# Side-chain changes in a minibinder for an Rha family transcriptional regulator

The target was the Rha family transcriptional regulator from *Escherichia coli*.

Target sequence: MYYVKVCNNEPLTTSADVAQAFSTTNNSIVMAIDALRIPHTAAARHFFKEQRPLEGSDREITIYRMTKDGFTLLMESIDGPGVKDIKLAYIEAFNAINSVLKAEYERMLYNRLYQETKIIRTATEHHRLLTGSDAQWNENSR

Starting binder sequence: MAERLRRLLGLVESRRLNPHLREMLAGAALLVFQYEPDDETVAILERFAVALRRQSPDFPPESAEEVEGEIADYKRRKR

Co-folded model of the target and the binder:
Amino acid sequence: MYYVKVCNNEPLTTSADVAQAFSTTNNSIVMAIDALRIPHTAAARHFFKEQRPLEGSDREITIYRMTKDGFTLLMESIDGPGVKDIKLAYIEAFNAINSVLKAEYERMLYNRLYQETKIIRTATEHHRLLTGSDAQWNENSR
Amino acid sequence: MAERLRRLLGLVESRRLNPHLREMLAGAALLVFQYEPDDETVAILERFAVALRRQSPDFPPESAEEVEGEIADYKRRKR
Repeated sequence: MYYVKVCNNEPLTTSADVAQAFSTTNNSIVMAIDALRIPHTAAARHFFKEQRPLEGSDREITIYRMTKDGFTLLMESIDGPGVKDIKLAYIEAFNAINSVLKAEYERMLYNRLYQETKIIRTATEHHRLLTGSDAQWNENSR
Repeated sequence: MAERLRRLLGLVESRRLNPHLREMLAGAALLVFQYEPDDETVAILERFAVALRRQSPDFPPESAEEVEGEIADYKRRKR
């Protein structure tokens, strides 16, 4: 269901998903990415080429995964009516997902500190837990 | 997180989006809500569901039902 998916703690979209947003083909988006006039090293940081099986075919299809910055570079090469709405929707989706990833990372760091404190307390003495308020977030988090 | 939901809602309420974009925004909204559900964010999500149905009145989207399901689950837990 998520057309911007998280990979290695970074939200990525695909050329196939972008093609659907623009009512065009994946190949058209792949060609647009290949035509970008940017340094090869910069391209390698933002666009990741993959081969995937094409449904209903024996051939593989080229798909690019791209970061938010990769998507932004691609969108600077595309103009036309309706493109602004697509850009805004993607920007807000990326930003929303990044906000959750950042918050989850901060929660993970907090939980690691909490566990280290629990280990120290258990190893030295058998004392009551002195703080528990920050641990309430575990109920529905994944 | 409420601010992120309000930004996503603003796009769905104010713009005529194709189904792919609506599904993408619904997925993002669900992710944000599921991370930290509360009374403020559920109220925004209710408006989100209304906006999704308004844009597709002839064919109610599955994403609207998904959003409504999360709202119902939140309210059930709250009781």

Every structure and outcome described here was computed, and none was measured in an experiment.

1. The change D39E was predicted to leave binding about the same. Position 39 lay in the binder's third helix, where neither aspartate nor glutamate made steady contact with the target, so the longer acidic side chain apparently had nothing to reach. Elsewhere, binder V32 lost contact with target V100, and binder Y35 with target R107. The starting design remained the incumbent.

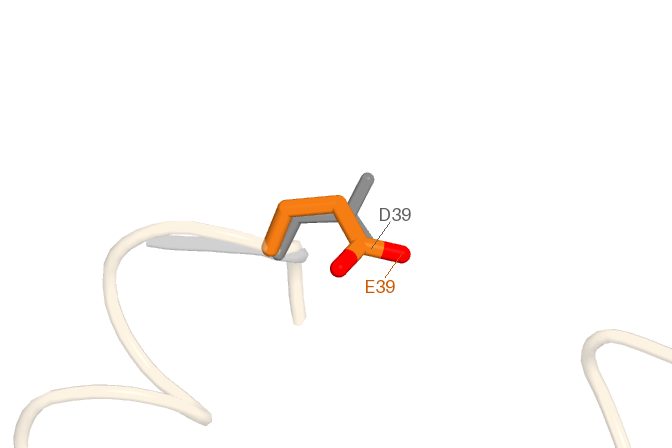
Close-up of binder D39E, with the old side chain gray and the new one orange; target residues, blue in these views, are too distant to be drawn here. The close-ups each come from a single predicted structure, whose polar contacts are dashed; only those that persist from model to model count as bonds in the text.

2. With E23D, predicted binding was essentially unchanged. In the binder's second helix, glutamate only grazed the target's loop residues M1 and Y3, and aspartate did likewise. Shortening so peripheral a side chain seemed to matter little, and the incumbent stood.

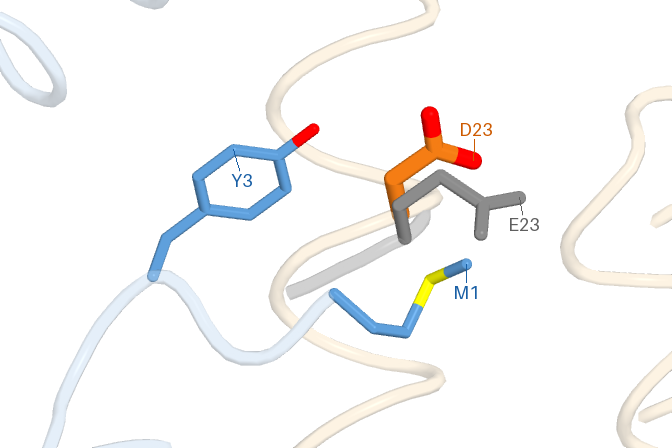
Binder E23D with target M1 and Y3.

3. The pair M24I/L31W was predicted to boost binding. Both positions lay in helix 2. Binder M24 had rested against target Y3, V4, A89, Y90 and A93, whereas the shorter, branched isoleucine kept only Y3, A89 and Y90. Tryptophan at 31 retained the leucine's contacts with target I97 and V100 and extended to V6 on a strand. Nearby, binder L21 traded target Y90 for D85, binder L30 met target Y2, and binder N18 and Y35 lost their hydrogen bonds to the target's backbone. A broad indole ring plausibly suited the aliphatic patch around target I97, but neither change was tested alone, so the credit could not be divided. Both were carried forward in the new incumbent.

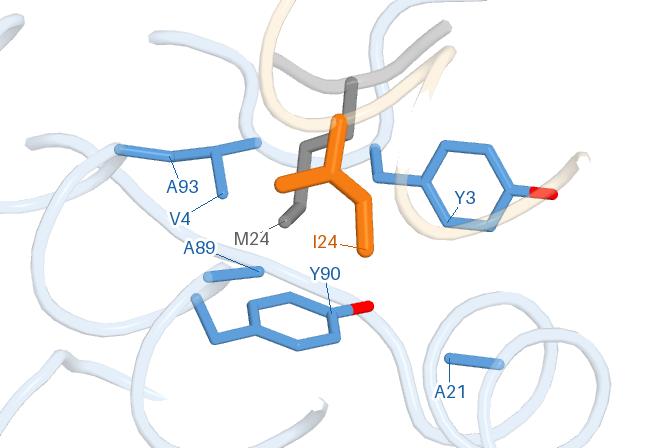
Binder M24I with target Y3, V4, A21, A89, Y90 and A93.

4. R4L was predicted to diminish binding. The arginine, in the binder's first helix, had formed a salt bridge with target E92, lain against N95 and A96, and hydrogen-bonded to S99. Leucine, shorter and unable to make polar bonds, touched only S99. Binder Y35 recovered its hydrogen bond to the backbone of target A103, but in this setting the losses at position 4 apparently weighed more. The incumbent was retained.

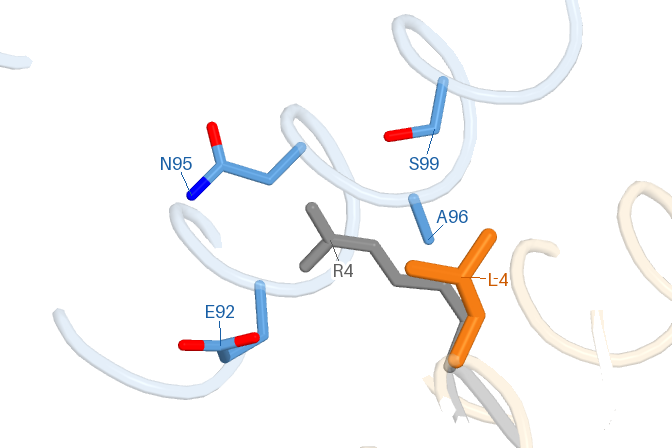
Binder R4L with target E92, N95, A96 and S99.

5. A28N was predicted to diminish binding sharply. The binder's alanine, in helix 2, had sat against target A93, and with asparagine in its place no reliable bound arrangement emerged. Two facing alanines let helices approach closely, so a larger, polar side chain probably found neither room nor hydrogen-bond partners. The change was discarded.

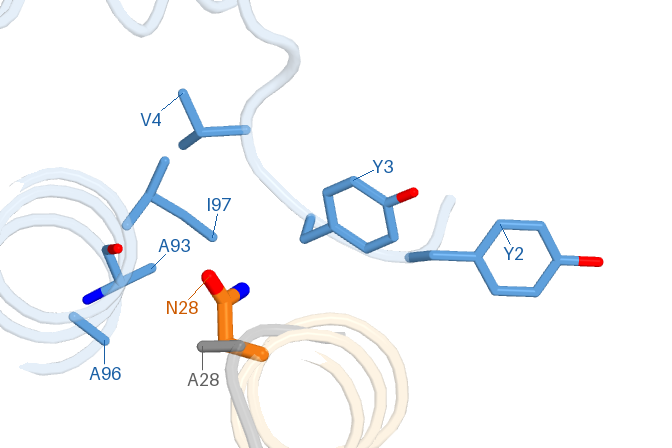
Binder A28N with target residues including V4, A93, A96 and I97.

6. For M1E/A28H, the prediction was a steep fall in binding. The binder's terminal methionine had lain against target S99 and V100, and its A28 against target A93, but the variant could not be placed on the target with confidence. Histidine may have crowded position 28, as asparagine seemed to, while glutamate put a charge where a nonpolar contact had been. Either or both could have been responsible, and neither was kept.

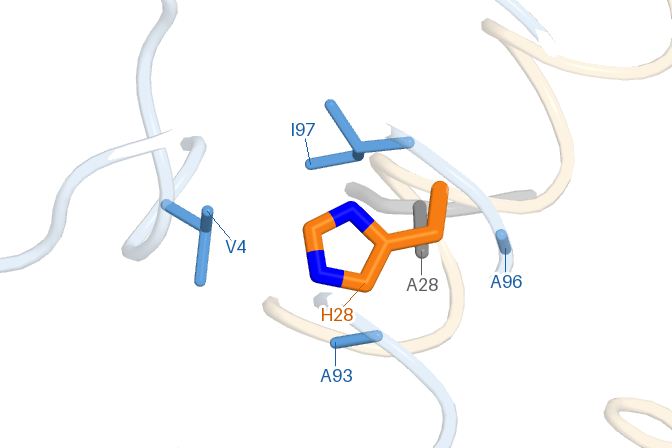
Binder A28H with target V4, A93, A96 and I97.

7. Together, R4L/L21I made no appreciable difference to predicted binding. Binder L4 again gave up the arginine's polar bonds and touched only target S99. In helix 2, isoleucine at 21 kept the leucine's contacts with target D85 and I86 and added A89. Binder Y35 gained hydrogen bonds to target R107 and the A103 backbone, while binder M1 lost its hold on target S99 and V100. Comparison with variant 4 suggested that L21I offset the cost of R4L, but the incumbent stayed in place.

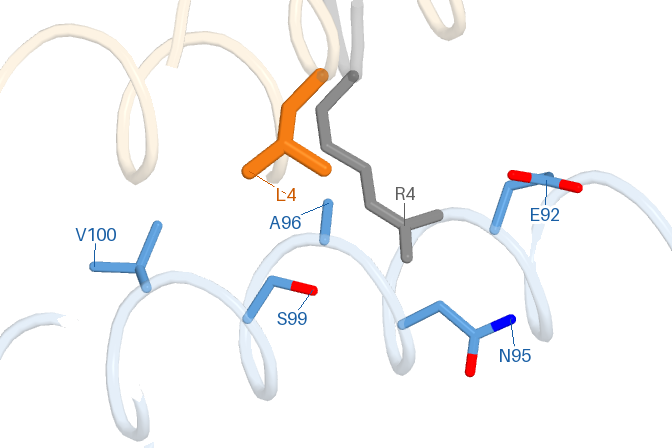
Binder R4L with target E92, N95, A96, S99 and V100.

8. L11Y/R15H was predicted to bind about as well as the incumbent. In helix 1, tyrosine preserved the contacts of binder L11 with target L88 and E92 and also reached A89. In the following loop, binder R15 had formed a salt bridge with target D85, whereas the shorter, mostly neutral histidine found no steady partner. Binder N18 regained its hydrogen bond to the backbone of target A21, and the hydrogen bonds of binder H20 were rearranged. Gains and losses may have cancelled, and the pair was not adopted.

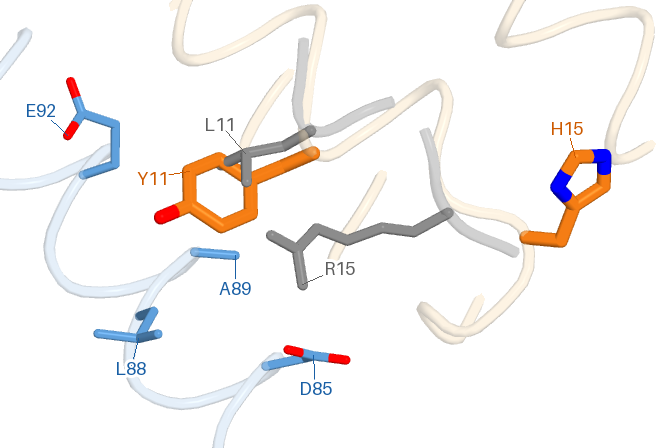
Binder L11Y/R15H with target D85, L88, A89 and E92.

9. The change N18Y was predicted to diminish binding greatly. The asparagine, in the loop before helix 2, had only brushed target A21, and tyrosine made no lasting contact. Binder H20 also lost its hydrogen bond to the backbone of target Q20. These differences seemed too small to explain the result. Asparagine often stabilizes turns and the starts of helices, so it may have been shaping the binder itself. The incumbent kept N18.

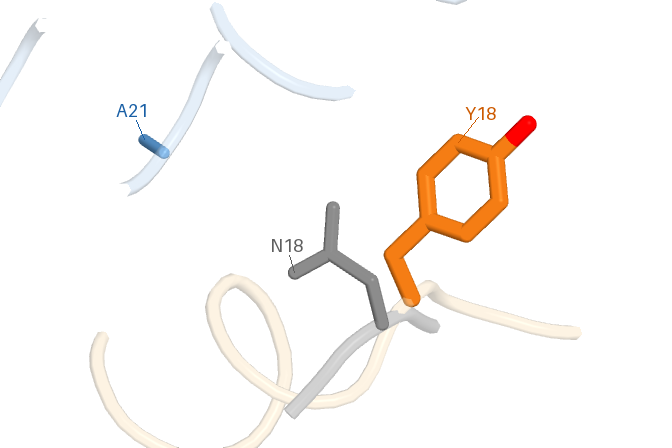
Binder N18Y with target A21.

10. Y35R was predicted to boost binding. Near the end of helix 2, the tyrosine had lain across target V100, A103, E104 and R107. Arginine kept only the nonpolar contact with V100 but formed a salt bridge with E104. Its aliphatic stem and charged tip appeared well matched to a place where hydrophobic surface bordered an acidic residue. Binder W31 also reached target L101, although binder M1 lost contact with target S99 and binder R4 lost its hydrogen bond to that serine. This variant became the incumbent, carrying M24I/L31W/Y35R.

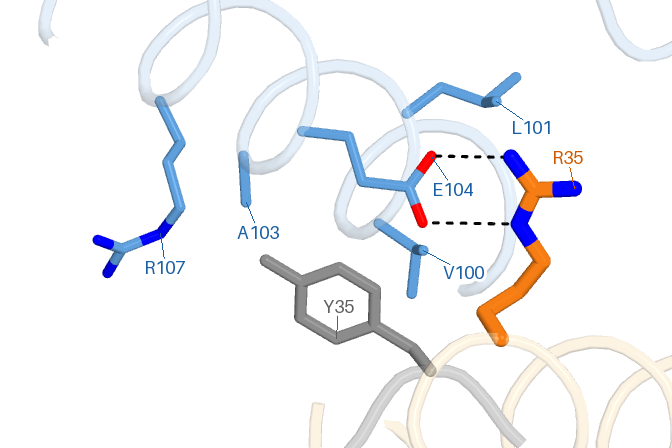
Binder Y35R with target V100, L101, A103, E104 and R107.

11. R4H left predicted binding roughly where it was. Histidine stayed against target A96 and S99 but lacked the arginine's contact with N95 and its salt bridge with E92. Binder R7, a helical turn away, now packed against target E92, which may have made the bridge from position 4 dispensable. The incumbent was unchanged.

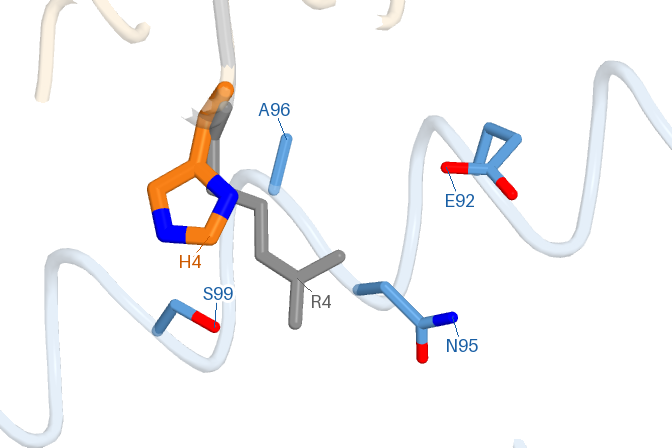
Binder R4H with target E92, N95, A96 and S99.

12. The combination N18V/A26L was predicted to diminish binding. In this incumbent, binder N18 only skimmed target I86, and binder A26, in helix 2, only skimmed target M1. Neither replacement made steady contact, and E66 in the binder's fourth helix lost touch with target M1. The result fitted a structural role for the loop asparagine, as proposed for variant 9, though A26L could also have contributed. Both changes were dropped.

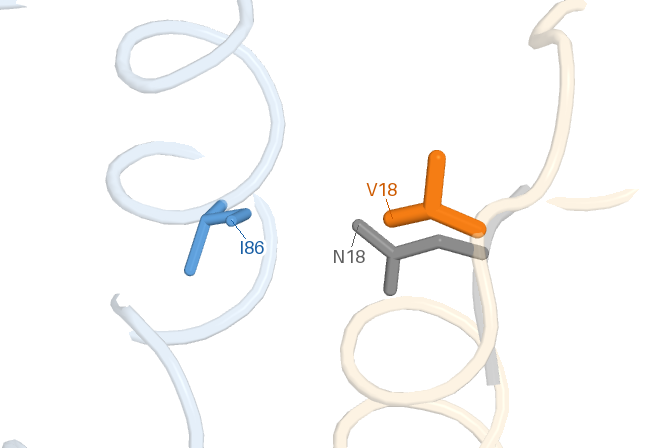
Binder N18V with target I86.

13. On its own, L11Y was predicted to diminish binding. Tyrosine touched target L88 and E92, just as leucine had, and binder R7 gained packing against target E92, so the contacts did not account for the decline. The ring did not reach target A89 as it had in variant 8, but that variant also differed at binder positions 15 and 35. Leucine was retained.

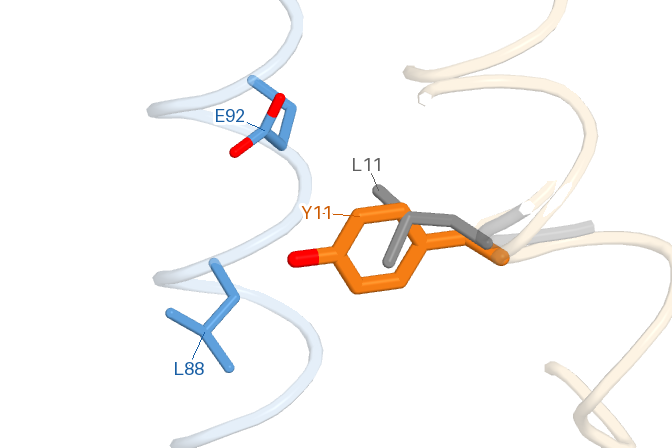
Binder L11Y with target L88 and E92.

14. R4L, made on the incumbent carrying R35, was predicted to boost binding. Leucine once more touched only target S99, giving up the salt bridge with E92 and the contacts with N95 and A96. Elsewhere, binder L21 gained target A89, and binder E66 gained target Y2. The same change had been unfavorable in variant 4, but arginine then still had a hydrogen bond to S99 to lose. Its removal may now have cost less, allowing a slightly different fit across the interface, although the contacts did not establish this. R4L was carried forward in the new incumbent.

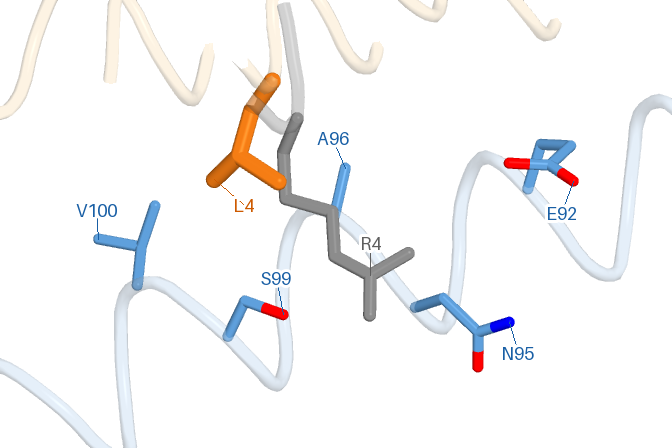
Binder R4L with target E92, N95, A96, S99 and V100.

15. H20P had little effect on predicted binding. At the start of helix 2, the histidine had packed against target Y3, Q20 and A21 and hydrogen-bonded to Y3 and the Q20 backbone. Proline kept only the contact with A21. Proline is often tolerated in the first turn of a helix, and its rigidity may have compensated, or the lost bonds may have been worth little. The incumbent stood.

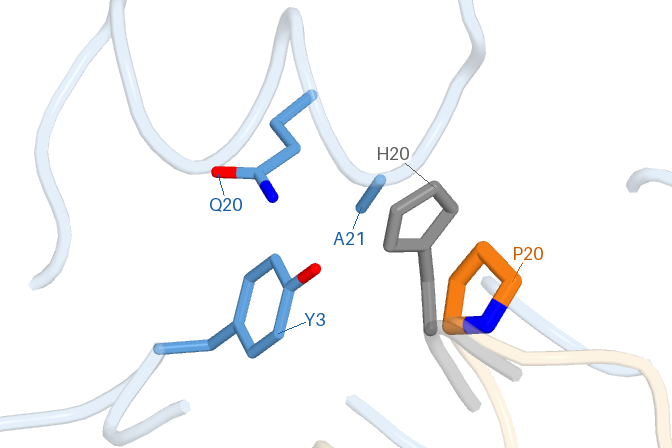
Binder H20P with target Y3, Q20 and A21.

16. With M1L, binding was predicted to diminish markedly. Methionine and leucine at the binder's N-terminus both lay against target V100, and no other contact changed. Leucine is branched and less flexible, but the contacts offered no explanation for so large a drop. Methionine stayed.

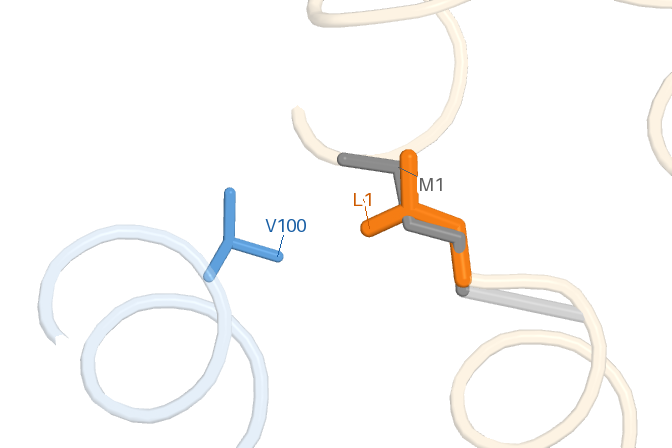
Binder M1L with target V100.

17. R7Q was predicted to diminish binding. From helix 1, the arginine had packed against target E92 and formed a salt bridge with it, whereas the shorter, uncharged glutamine made no steady contact. Binder E66 also lost its packing against target Y2. With leucine at position 4, R7 was the binder's remaining charged partner for target E92, which probably made it hard to spare. The change was rejected.

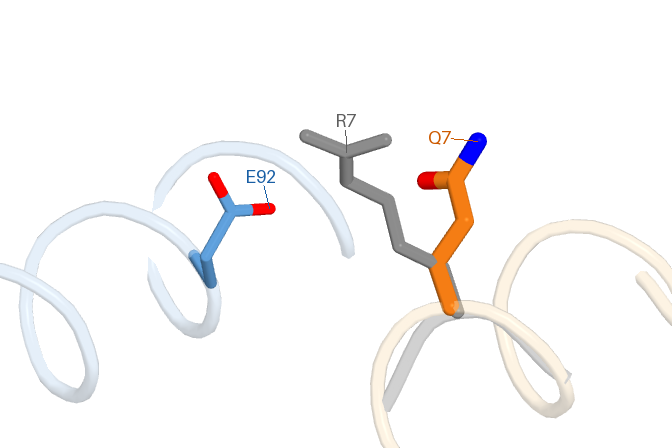
Binder R7Q with target E92.

The best design overall was variant 14, carrying R4L/M24I/L31W/Y35R. It was predicted to bind far better than the starting design, and its interface was modelled with confidence.

Final binder sequence: MAELLRRLLGLVESRRLNPHLREILAGAALWVFQREPDDETVAILERFAVALRRQSPDFPPESAEEVEGEIADYKRRKR

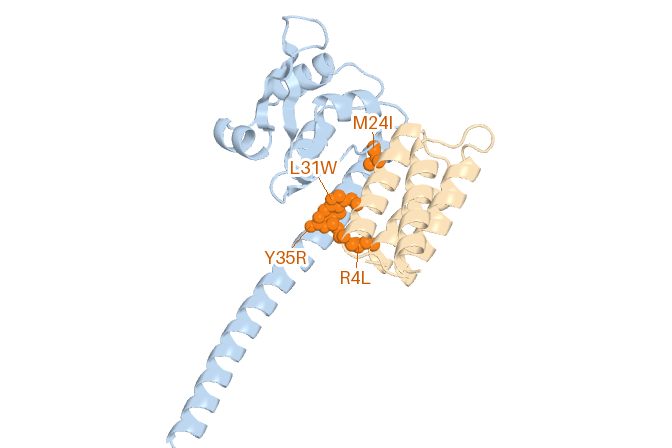
The final complex, with the target pale blue, the binder pale orange and the side chains that differ from the start shown as orange spheres.

For this target, the predictions favored a largely nonpolar face on binder helix 2, laid along the target's helical surface from I86 to L101. Binder L21, I24 and L25 gathered around target A89, with I24 also reaching Y3 and Y90. Position 28 appeared to need a small side chain opposite target A93. Position 31 accommodated a large aromatic ring against target V6, I97, V100 and L101, although tryptophan was favored only as part of a pair with I24. Binder L8 and V32 covered target A96.

Around that core, the predictions favored arginine at binder position 7, facing target E92, and at 35, facing target E104. Further salt bridges joined binder R15 to target D85 and binder E36 to target R107, but their value was not isolated. Leucine at position 4 was preferred only once R35 was present.

The changes to avoid, by these predictions, were larger polar side chains at binder position 28, loss of the charge at 7, tyrosine alone at 11, and replacement of M1 or N18, both of which seemed to matter more than their sparse contacts suggested. The substitutions tried at binder positions 20, 23 and 39 were tolerated but brought no predicted gain.